# Refining a minibinder against 6-phosphogluconate phosphatase

A loop histidine, able both to pack against carbon and to form hydrogen bonds, marks the binding site on our target, 6-phosphogluconate phosphatase from Anaerococcus. Around it lie loops bearing aspartates and a helical surface where nonpolar side chains are flanked by lysines.

The target sequence, which may be one domain of the enzyme: MKLFFDCDGTILDSMHIWLEPIAKLLKEYNYKLTTEEKGKIEALSFLDTVKWLKENVCKDKSEKEVLDYFSSTITDAYKNHLLAKDGAVEILQKLKNDGYDMCICSSTDKIHLENALRRLGIINLFDFILTPDKFPYKKSDKEYWQKALDNYKIEAKDAVLFDDALYAVKSAKKLGIKTVGIKDFPYNENEWQEIKKEADMVIDNIKDIDMEKIKNL

The starting binder, 67 residues long: MKYERLRKKLKEAGLYDFVKRKSKSPEDVFKNRKNYYELLRKVQSKKYGFDLDDVLDFISYADDVRR

In silico complex, binder last:
Amino acid sequence: MKLFFDCDGTILDSMHIWLEPIAKLLKEYNYKLTTEEKGKIEALSFLDTVKWLKENVCKDKSEKEVLDYFSSTITDAYKNHLLAKDGAVEILQKLKNDGYDMCICSSTDKIHLENALRRLGIINLFDFILTPDKFPYKKSDKEYWQKALDNYKIEAKDAVLFDDALYAVKSAKKLGIKTVGIKDFPYNENEWQEIKKEADMVIDNIKDIDMEKIKNL
Amino acid sequence: MKYERLRKKLKEAGLYDFVKRKSKSPEDVFKNRKNYYELLRKVQSKKYGFDLDDVLDFISYADDVRR
Repeated sequence: MKLFFDCDGTILDSMHIWLEPIAKLLKEYNYKLTTEEKGKIEALSFLDTVKWLKENVCKDKSEKEVLDYFSSTITDAYKNHLLAKDGAVEILQKLKNDGYDMCICSSTDKIHLENALRRLGIINLFDFILTPDKFPYKKSDKEYWQKALDNYKIEAKDAVLFDDALYAVKSAKKLGIKTVGIKDFPYNENEWQEIKKEADMVIDNIKDIDMEKIKNL
Repeated sequence: MKYERLRKKLKEAGLYDFVKRKSKSPEDVFKNRKNYYELLRKVQSKKYGFDLDDVLDFISYADDVRR
């Protein structure tokens, strides 16, 4: 059985970094959001947030300059100070010592993952890091998960995904990959009831992985 | 005070006891990344009644303290 791990929200306590560059830009421009704008920003994707800030706050900057501002804050976090979830390093080392092959399946840029995993001393526990850098498929696509299976030369029934995101659980499940949903409150709280319905199992933290239970899914 | 409203909301939410256990003053909590992230997670939770402005002010306050 091969173990597929998401990184952000599963191994790393990292979902909070999204608001850091937003708060810093608003402070720099002395910009106060209206009630309507607050609702809008909370609903926007990463790239749509960058576009909105360029159009409404940082009009003197290009979209690229706003994106670069975000990137510097994000790079600093992964390289220098993001924390692993409590017990994550220890459980991953234990799983490796127990003979499990493990990989990273993430939408996050590979360089950020490498910087964080290297700093935490766990990069060598993973056989590969699969990100959508060089092919047309994202974690929302079945073809993404098929690539992970092909890298190990296994069938879907021989893989288990650990992930905090509903879309990834649904996507991997379409190929028949077993799914373990990871709680990451408050960041996946709105999706949690649906994750509980869709995933084969849920746990509160990666340290709670019990392979005897997971093998019997 | 620039951040007095935020401090009052932290006390009203019952998060002041967390801060006192982790540091001698509210400002000192922001200098330890683990304590800061734990408090930020609580501030972002709907359980405690903080809105987006409060979260953004909290991040700005922490940034000012760490400078």

All structures and effects on binding here are computed rather than measured, and rest on a model's assessment of the interface. The binder meets the target's loops mainly through helix 4 and its helices mainly through helix 5. Each mutant is made from the best design so far and compared with it. Target residues are always labelled as such, and all others belong to the binder.

## Helix 4 and the target's loops

The first mutant has alanine in place of Lys34, which rests on target Leu83, and asparagine in place of Leu40, which lies against target His16. Following these mutations, the complex is predicted to be much less stable. The model cannot place the mutant reliably, so there are no new contacts to read. Both mutations remove nonpolar surface, a plausible cost, but their effects cannot be separated.

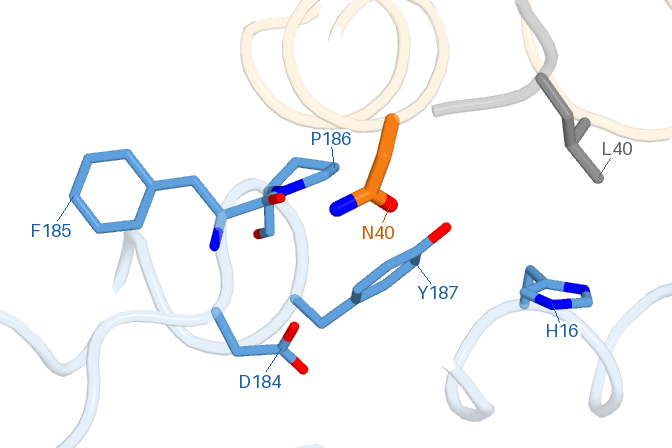
Asparagine (orange) in place of Leu40 (gray), laid onto the earlier pose, with target residues including His16 and Tyr187 in blue. Only one of the repeated predictions is pictured each time, with dashes for its possible hydrogen bonds; the text counts only contacts that most of the models share.

Next come phenylalanine in place of Tyr37 and lysine in place of Arg41. The tyrosine touches target His16 and Leu83 and hydrogen-bonds to target His81, while the arginine pairs with target Asp13 and leans on target Phe185. In this binder, the mutations reduce predicted binding, and no dependable pose emerges. Even conservative swaps change hydrogen bonding: phenylalanine lacks the hydroxyl, and lysine lacks the broad guanidinium group.

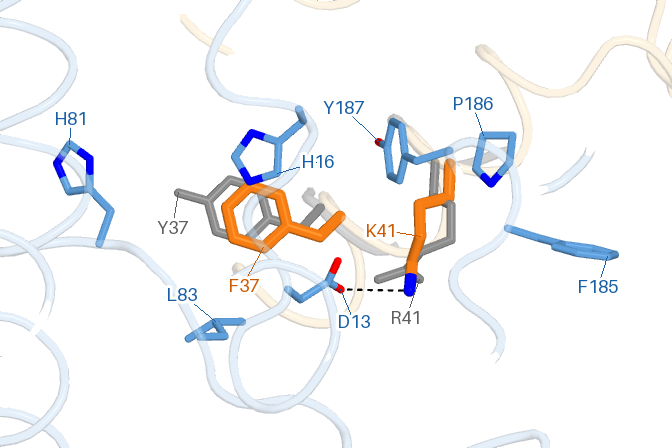
Phenylalanine at 37 and lysine at 41, with target Asp13, His16, His81 and Phe185.

Another mutant combines asparagine in place of Tyr37, threonine in place of Lys46 and tyrosine in place of Ser60. Lys46, in a loop, grazes target Asn190, and Ser60, on helix 5, just reaches target Ala23 and Lys27. Were the binder to take on all three, the expected result would be a loss of binding. Its placement is uncertain, and the contacts do not single out a cause.

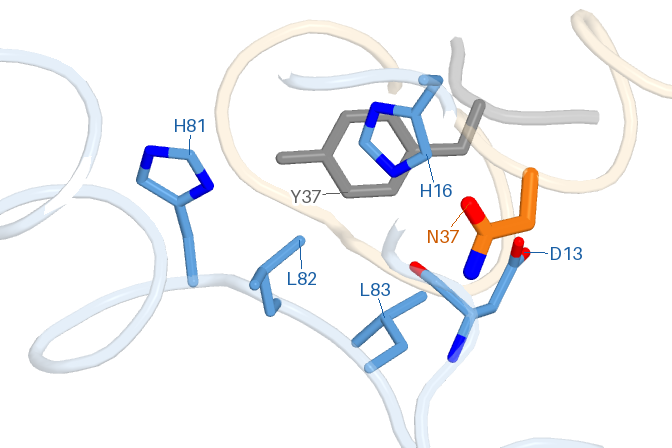
Asparagine in place of Tyr37, overlaid on the earlier pose near target Asp13, His16 and His81.

## Helix 5 and the loop leading into it

Phenylalanine in place of Tyr37 returns, now with valine in place of Asp64, a helix 5 residue that forms a salt bridge with target Lys27. With this pair, the modelled complex is less stable. Its geometry is unresolved, but valine cannot form a salt bridge, and phenylalanine cannot supply the tyrosine's hydrogen bond. Either loss could matter.

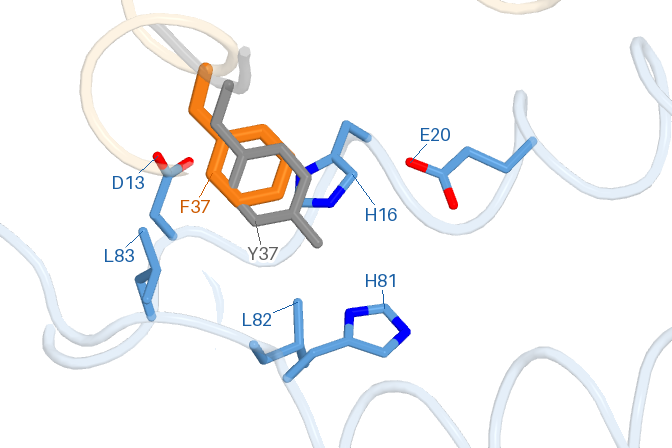
Phenylalanine in place of Tyr37, with target His16, His81 and Leu83.

Now consider glutamine in place of Asp64 alongside tyrosine in place of Ser45, a loop residue that brushes target Pro186. Together they lower computed binding, leaving no trustworthy pose. Both mutants that neutralize position 64 fall behind, which suggests that its charge is useful, although neither changes that position alone.

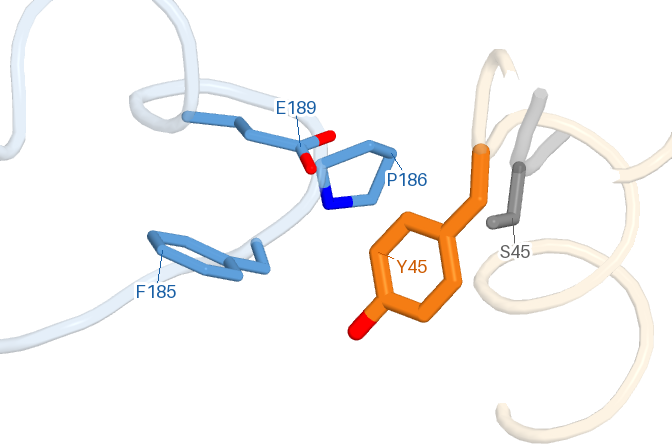
Tyrosine in place of Ser45, with target Phe185, Pro186 and Glu189.

Leu52, on helix 5, nestles against target Leu19, Lys38 and Glu42. Tryptophan in place of Leu52 arrives with serine in place of Arg33, which contacts target His81, and glycine in place of Asp51, a loop residue skimming target Lys38. Adopting this set would bring a large predicted loss of binding. No clear bound arrangement is found. The indole may be too bulky, and glycine may loosen the approach to the helix.

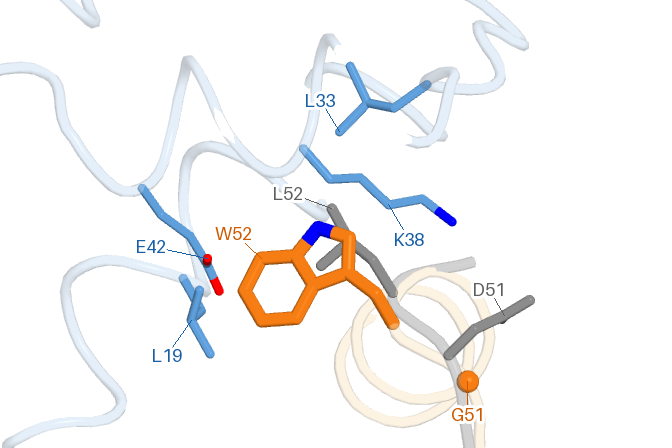
Tryptophan at 52 and glycine at 51, with target Leu19, Leu33, Lys38 and Glu42.

The next mutant has phenylalanine in place of Leu52 and histidine in place of Asp53, which lies against target Lys38 and pairs with its charge. After these mutations, the complex is computed to be less stable, and its pose is in doubt. An aromatic ring may again fit poorly at 52, while a mostly neutral histidine would offer the lysine little attraction.

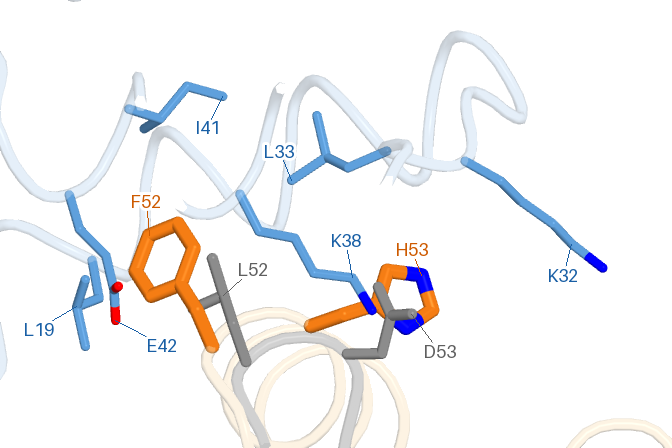
Phenylalanine at 52 and histidine at 53, with target Leu19, Lys38 and Glu42.

Further along helix 5, Leu56 sits on target Ala23. Alanine in place of Leu56 is joined by threonine in place of Ser45 and methionine in place of Ser60, both at the fringe of the interface. The combination weakens predicted binding. Without a reliable structure, one can only infer that alanine may be too short to reach the target's helix.

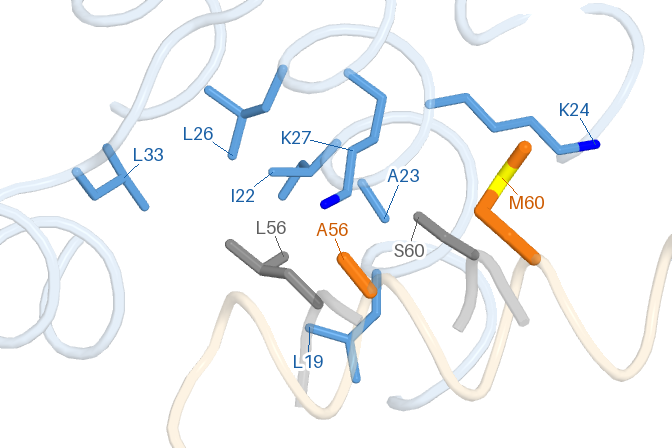
Alanine at 56 and methionine at 60, with target Ile22, Ala23, Leu26 and Lys27.

## Across the face of both helices

Take asparagine in place of Tyr37 together with isoleucine in place of Leu52. The first removes the ring beside target His16, His81 and Leu83, and the second reshapes the side chain on target Leu19, Lys38 and Glu42. Were the binder to take on both, the predicted result would be an improvement in binding. This becomes the best design so far, and both mutations are carried forward.

Asn37 touches target Asp13 and hydrogen-bonds to it, while Ile52 keeps the leucine's partners. Elsewhere, Lys34 leaves target Leu83 for a salt bridge with target Asp86, Asp51 pairs with target Lys38, and Leu56 reaches target Ile22. Tyr36 loses its hydrogen bond to target Glu20. The binder seems to settle into a position with better charge pairing. Asn37 also appeared in an earlier mutant that fell behind, so its companions matter, and neither mutation earns the credit alone.

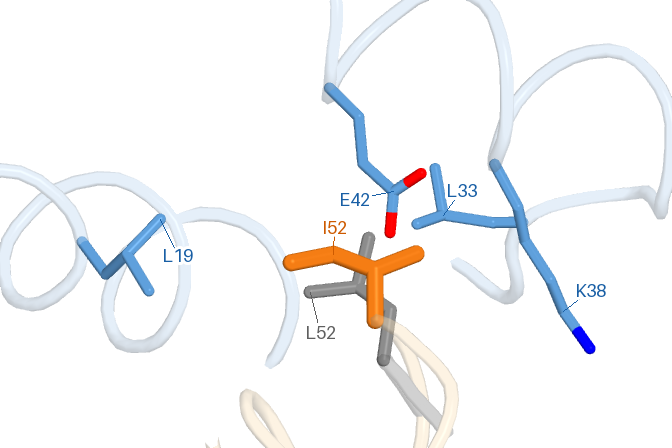
Isoleucine in place of Leu52, with target Leu19, Leu33, Lys38 and Glu42.

On this background come aspartate in place of Gln44, which touches and hydrogen-bonds to target Tyr187, and lysine in place of Leu56, which covers target Ile22 and Ala23. Following these mutations, the modelled complex is far less stable and has no well-defined pose. Burying a charge on a nonpolar patch is probably costly, and the shorter aspartate may miss the tyrosine.

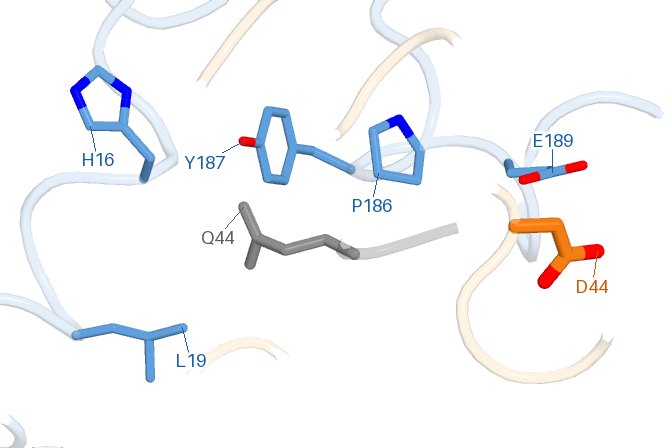
Aspartate in place of Gln44, superimposed on the earlier pose near target Pro186, Tyr187 and Glu189.

In the best design so far, Arg41 forms salt bridges with target Asp13 and Asp184, hydrogen-bonds to the backbone of target Phe185 and rests on target Pro186 and Tyr187, close to the like charge of target Lys85. The next mutant has lysine in place of Arg41 and phenylalanine in place of Leu56. In this binder, the pair reduces predicted binding.

Phe56 spreads further, adding target Leu19, Leu26, Leu33 and Ile41. Lys41 keeps the bridge to target Asp13 but loses the links to target Asp184 and Phe185. Packing also lapses between Asn37 and target Asp13, and between Ile52 and target Leu19. A wider nonpolar footprint apparently does not make up for these losses.

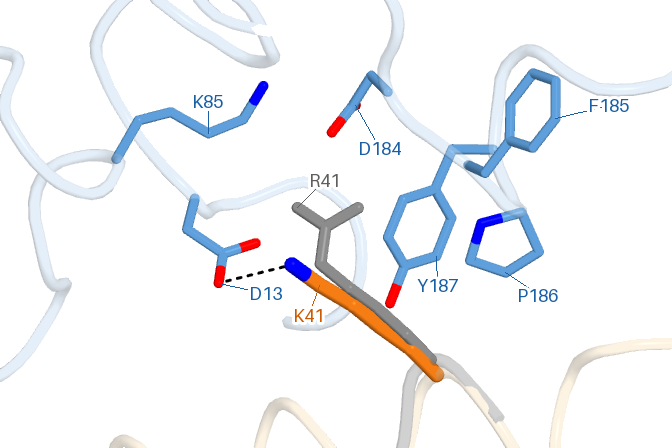
Lysine in place of Arg41, with target Asp13, Lys85, Asp184 and Phe185.

Isoleucine in place of Leu40, against target His16, is tried with isoleucine in place of Pro26 on helix 3 and glutamate in place of Asp57 on helix 5. Neither Pro26 nor Asp57 makes lasting contact with the target. Taking on these mutations would give a large improvement in computed binding. All three are carried forward in the new best design so far.

Ile40 still lies on target His16, and Asn37 gains a hydrogen bond to that histidine, while Arg33 loses one to target His81. Ile26 and Glu57 make no consistent contact. These modest shifts do not fully explain so large a gain. Replacing proline and aspartate may steady the binder's helices, but no mutant isolates that effect.

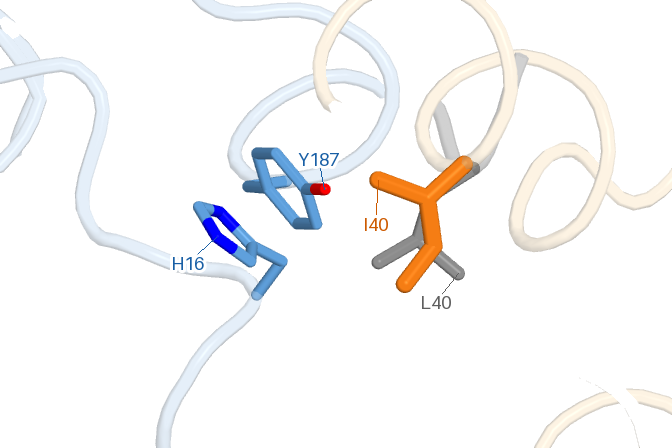
Isoleucine in place of Leu40, with target His16 and Tyr187.

## Around the target's Asp13 and Lys38

The next mutant has methionine in place of Ile40, on target His16, methionine in place of Arg41, by the target's aspartates, and arginine in place of Asp53, a partner of target Lys38. With these mutations, the predicted complex is much less stable. The model finds no convincing placement. Electrostatics is a likely reason, since one site loses a complementary charge and another gains a repelling one.

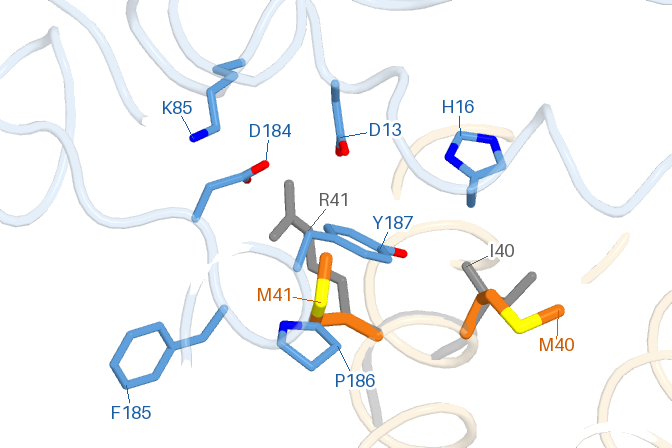
Methionines at 40 and 41, laid onto the earlier pose near target Asp13, His16 and Asp184.

Tyrosine in place of Arg41 comes with histidine in place of Ile59, which contacts target Leu19, Glu20 and Ala23, and aspartate in place of Arg67, which sits near the like charge of target Lys27. This set sharply reduces modelled binding, and the pose is undetermined. Any relief of repulsion at 67 is presumably outweighed by the lost charge at 41, the added polarity at 59, or both.

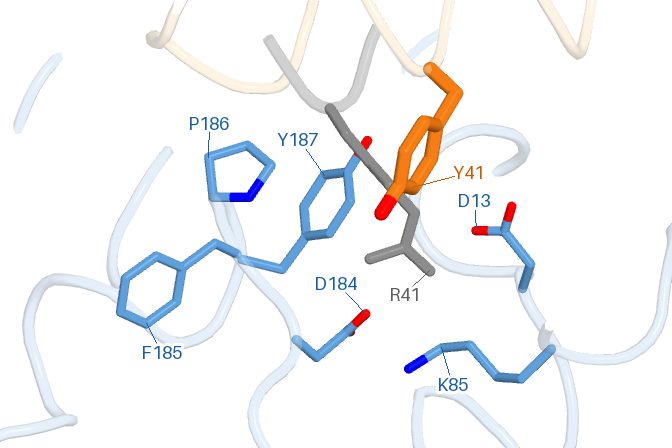
Tyrosine in place of Arg41, with target Asp13, Asp184 and Tyr187.

Helix 4 then receives arginine in place of Asn37, threonine in place of Arg41 and asparagine in place of Gln44. The old side chains make polar links to target Asp13, His16, Asp184, Phe185 and Tyr187. Were the binder to adopt these mutations, a large loss of binding would be expected. No firm structure results, but an arginine one turn away does not appear to substitute for Arg41 in this combination.

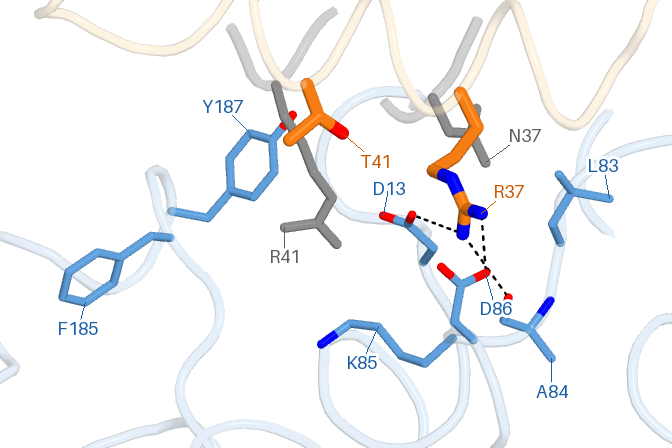
Arginine at 37 and threonine at 41, with target Asp13, Lys85, Asp86 and Phe185.

Glutamine in place of Arg41 is combined with glutamine in place of Asp51, which pairs with target Lys38, and histidine in place of Ile52, which touches target Leu19, Lys38 and Glu42. Following these mutations, the computed complex is far less stable, with no pose solid enough to inspect. Neutral amides cannot preserve salt bridges, and histidine is another ring at 52, so several causes are plausible.

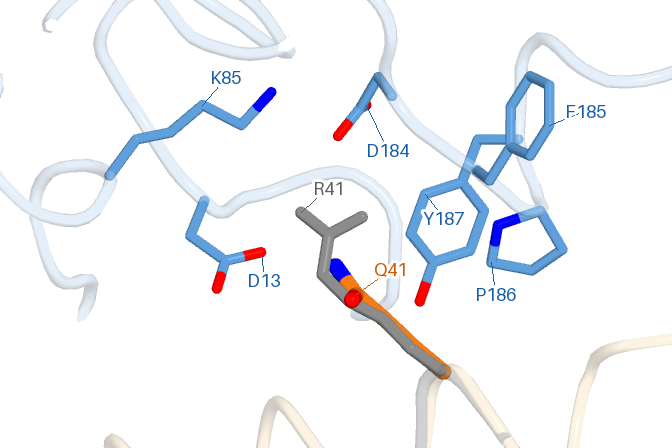
Glutamine in place of Arg41, overlaid on the earlier pose near target Asp13, Asp184 and Phe185.

Leucine in place of Ile52 restores the starting residue, alongside phenylalanine in place of Asp53. Both old side chains contact target Lys38. In this binder, the mutations reduce predicted binding. Leu52 keeps the same partners and adds target Ile41, and Asp51 gains packing against target Lys38, but Phe53 hardly reaches that lysine. The missing salt bridge at 53 is the likelier cause, though the two mutations are not tested apart.

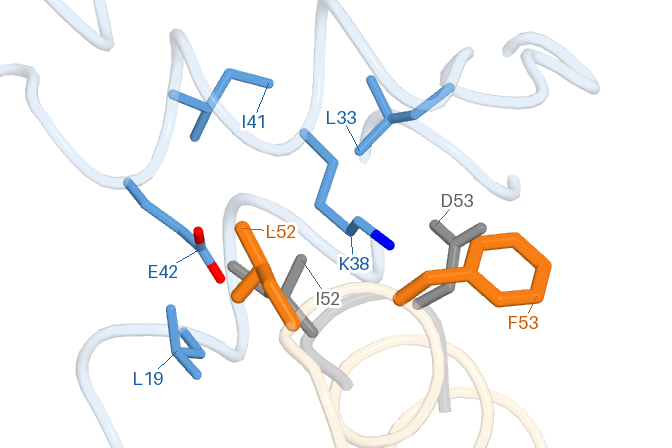
Leucine at 52 and phenylalanine at 53, with target Leu19, Lys38, Ile41 and Glu42.

## The whole interface

The best design overall carries Ile26, Asn37, Ile40, Ile52 and Glu57. It is predicted to bind far better than the starting binder, and its interface is modelled with confidence.

Its sequence: MKYERLRKKLKEAGLYDFVKRKSKSIEDVFKNRKNYNELIRKVQSKKYGFDIDDVLEFISYADDVRR

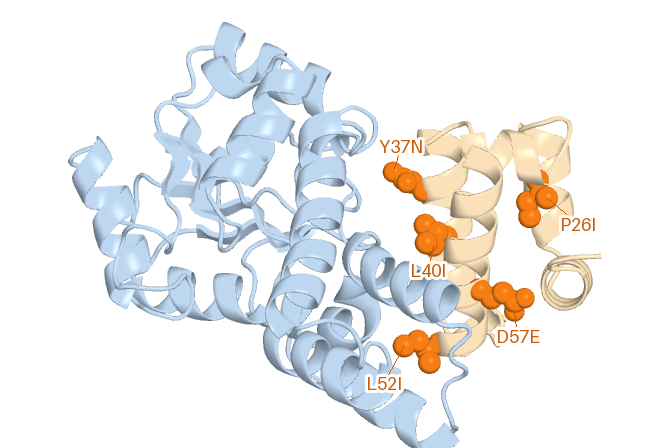
The final complex, with the target in pale blue, the binder in pale orange and the side chains that differ from the start as orange spheres.

Because every mutant combines mutations, the preferences of single positions remain inferences. On helix 4, the predictions favor arginine at 41, reaching target Asp13, Asp184 and the nearby backbone, and every mutant that replaces it fares worse. Around it they favor asparagine at 37 for target Asp13 and His16, a branched nonpolar residue at 40 on that histidine, glutamine at 44 for target Tyr187, and lysine at 34 for target Asp86.

Along helix 5 and its approach, they favor aliphatic side chains at 52, 56 and 59 over target Leu19, Ile22 and Ala23. Acidic residues border this strip, at 51 and 53 for target Lys38 and at 64 for target Lys27. Ile26 and Glu57 are worth keeping with Ile40, although they lie outside the contacts. The predictions disfavor combinations that put a ring at 52, shrink or enlarge Leu56, bring charge or polarity into the nonpolar strip, or remove the acids facing the target's lysines.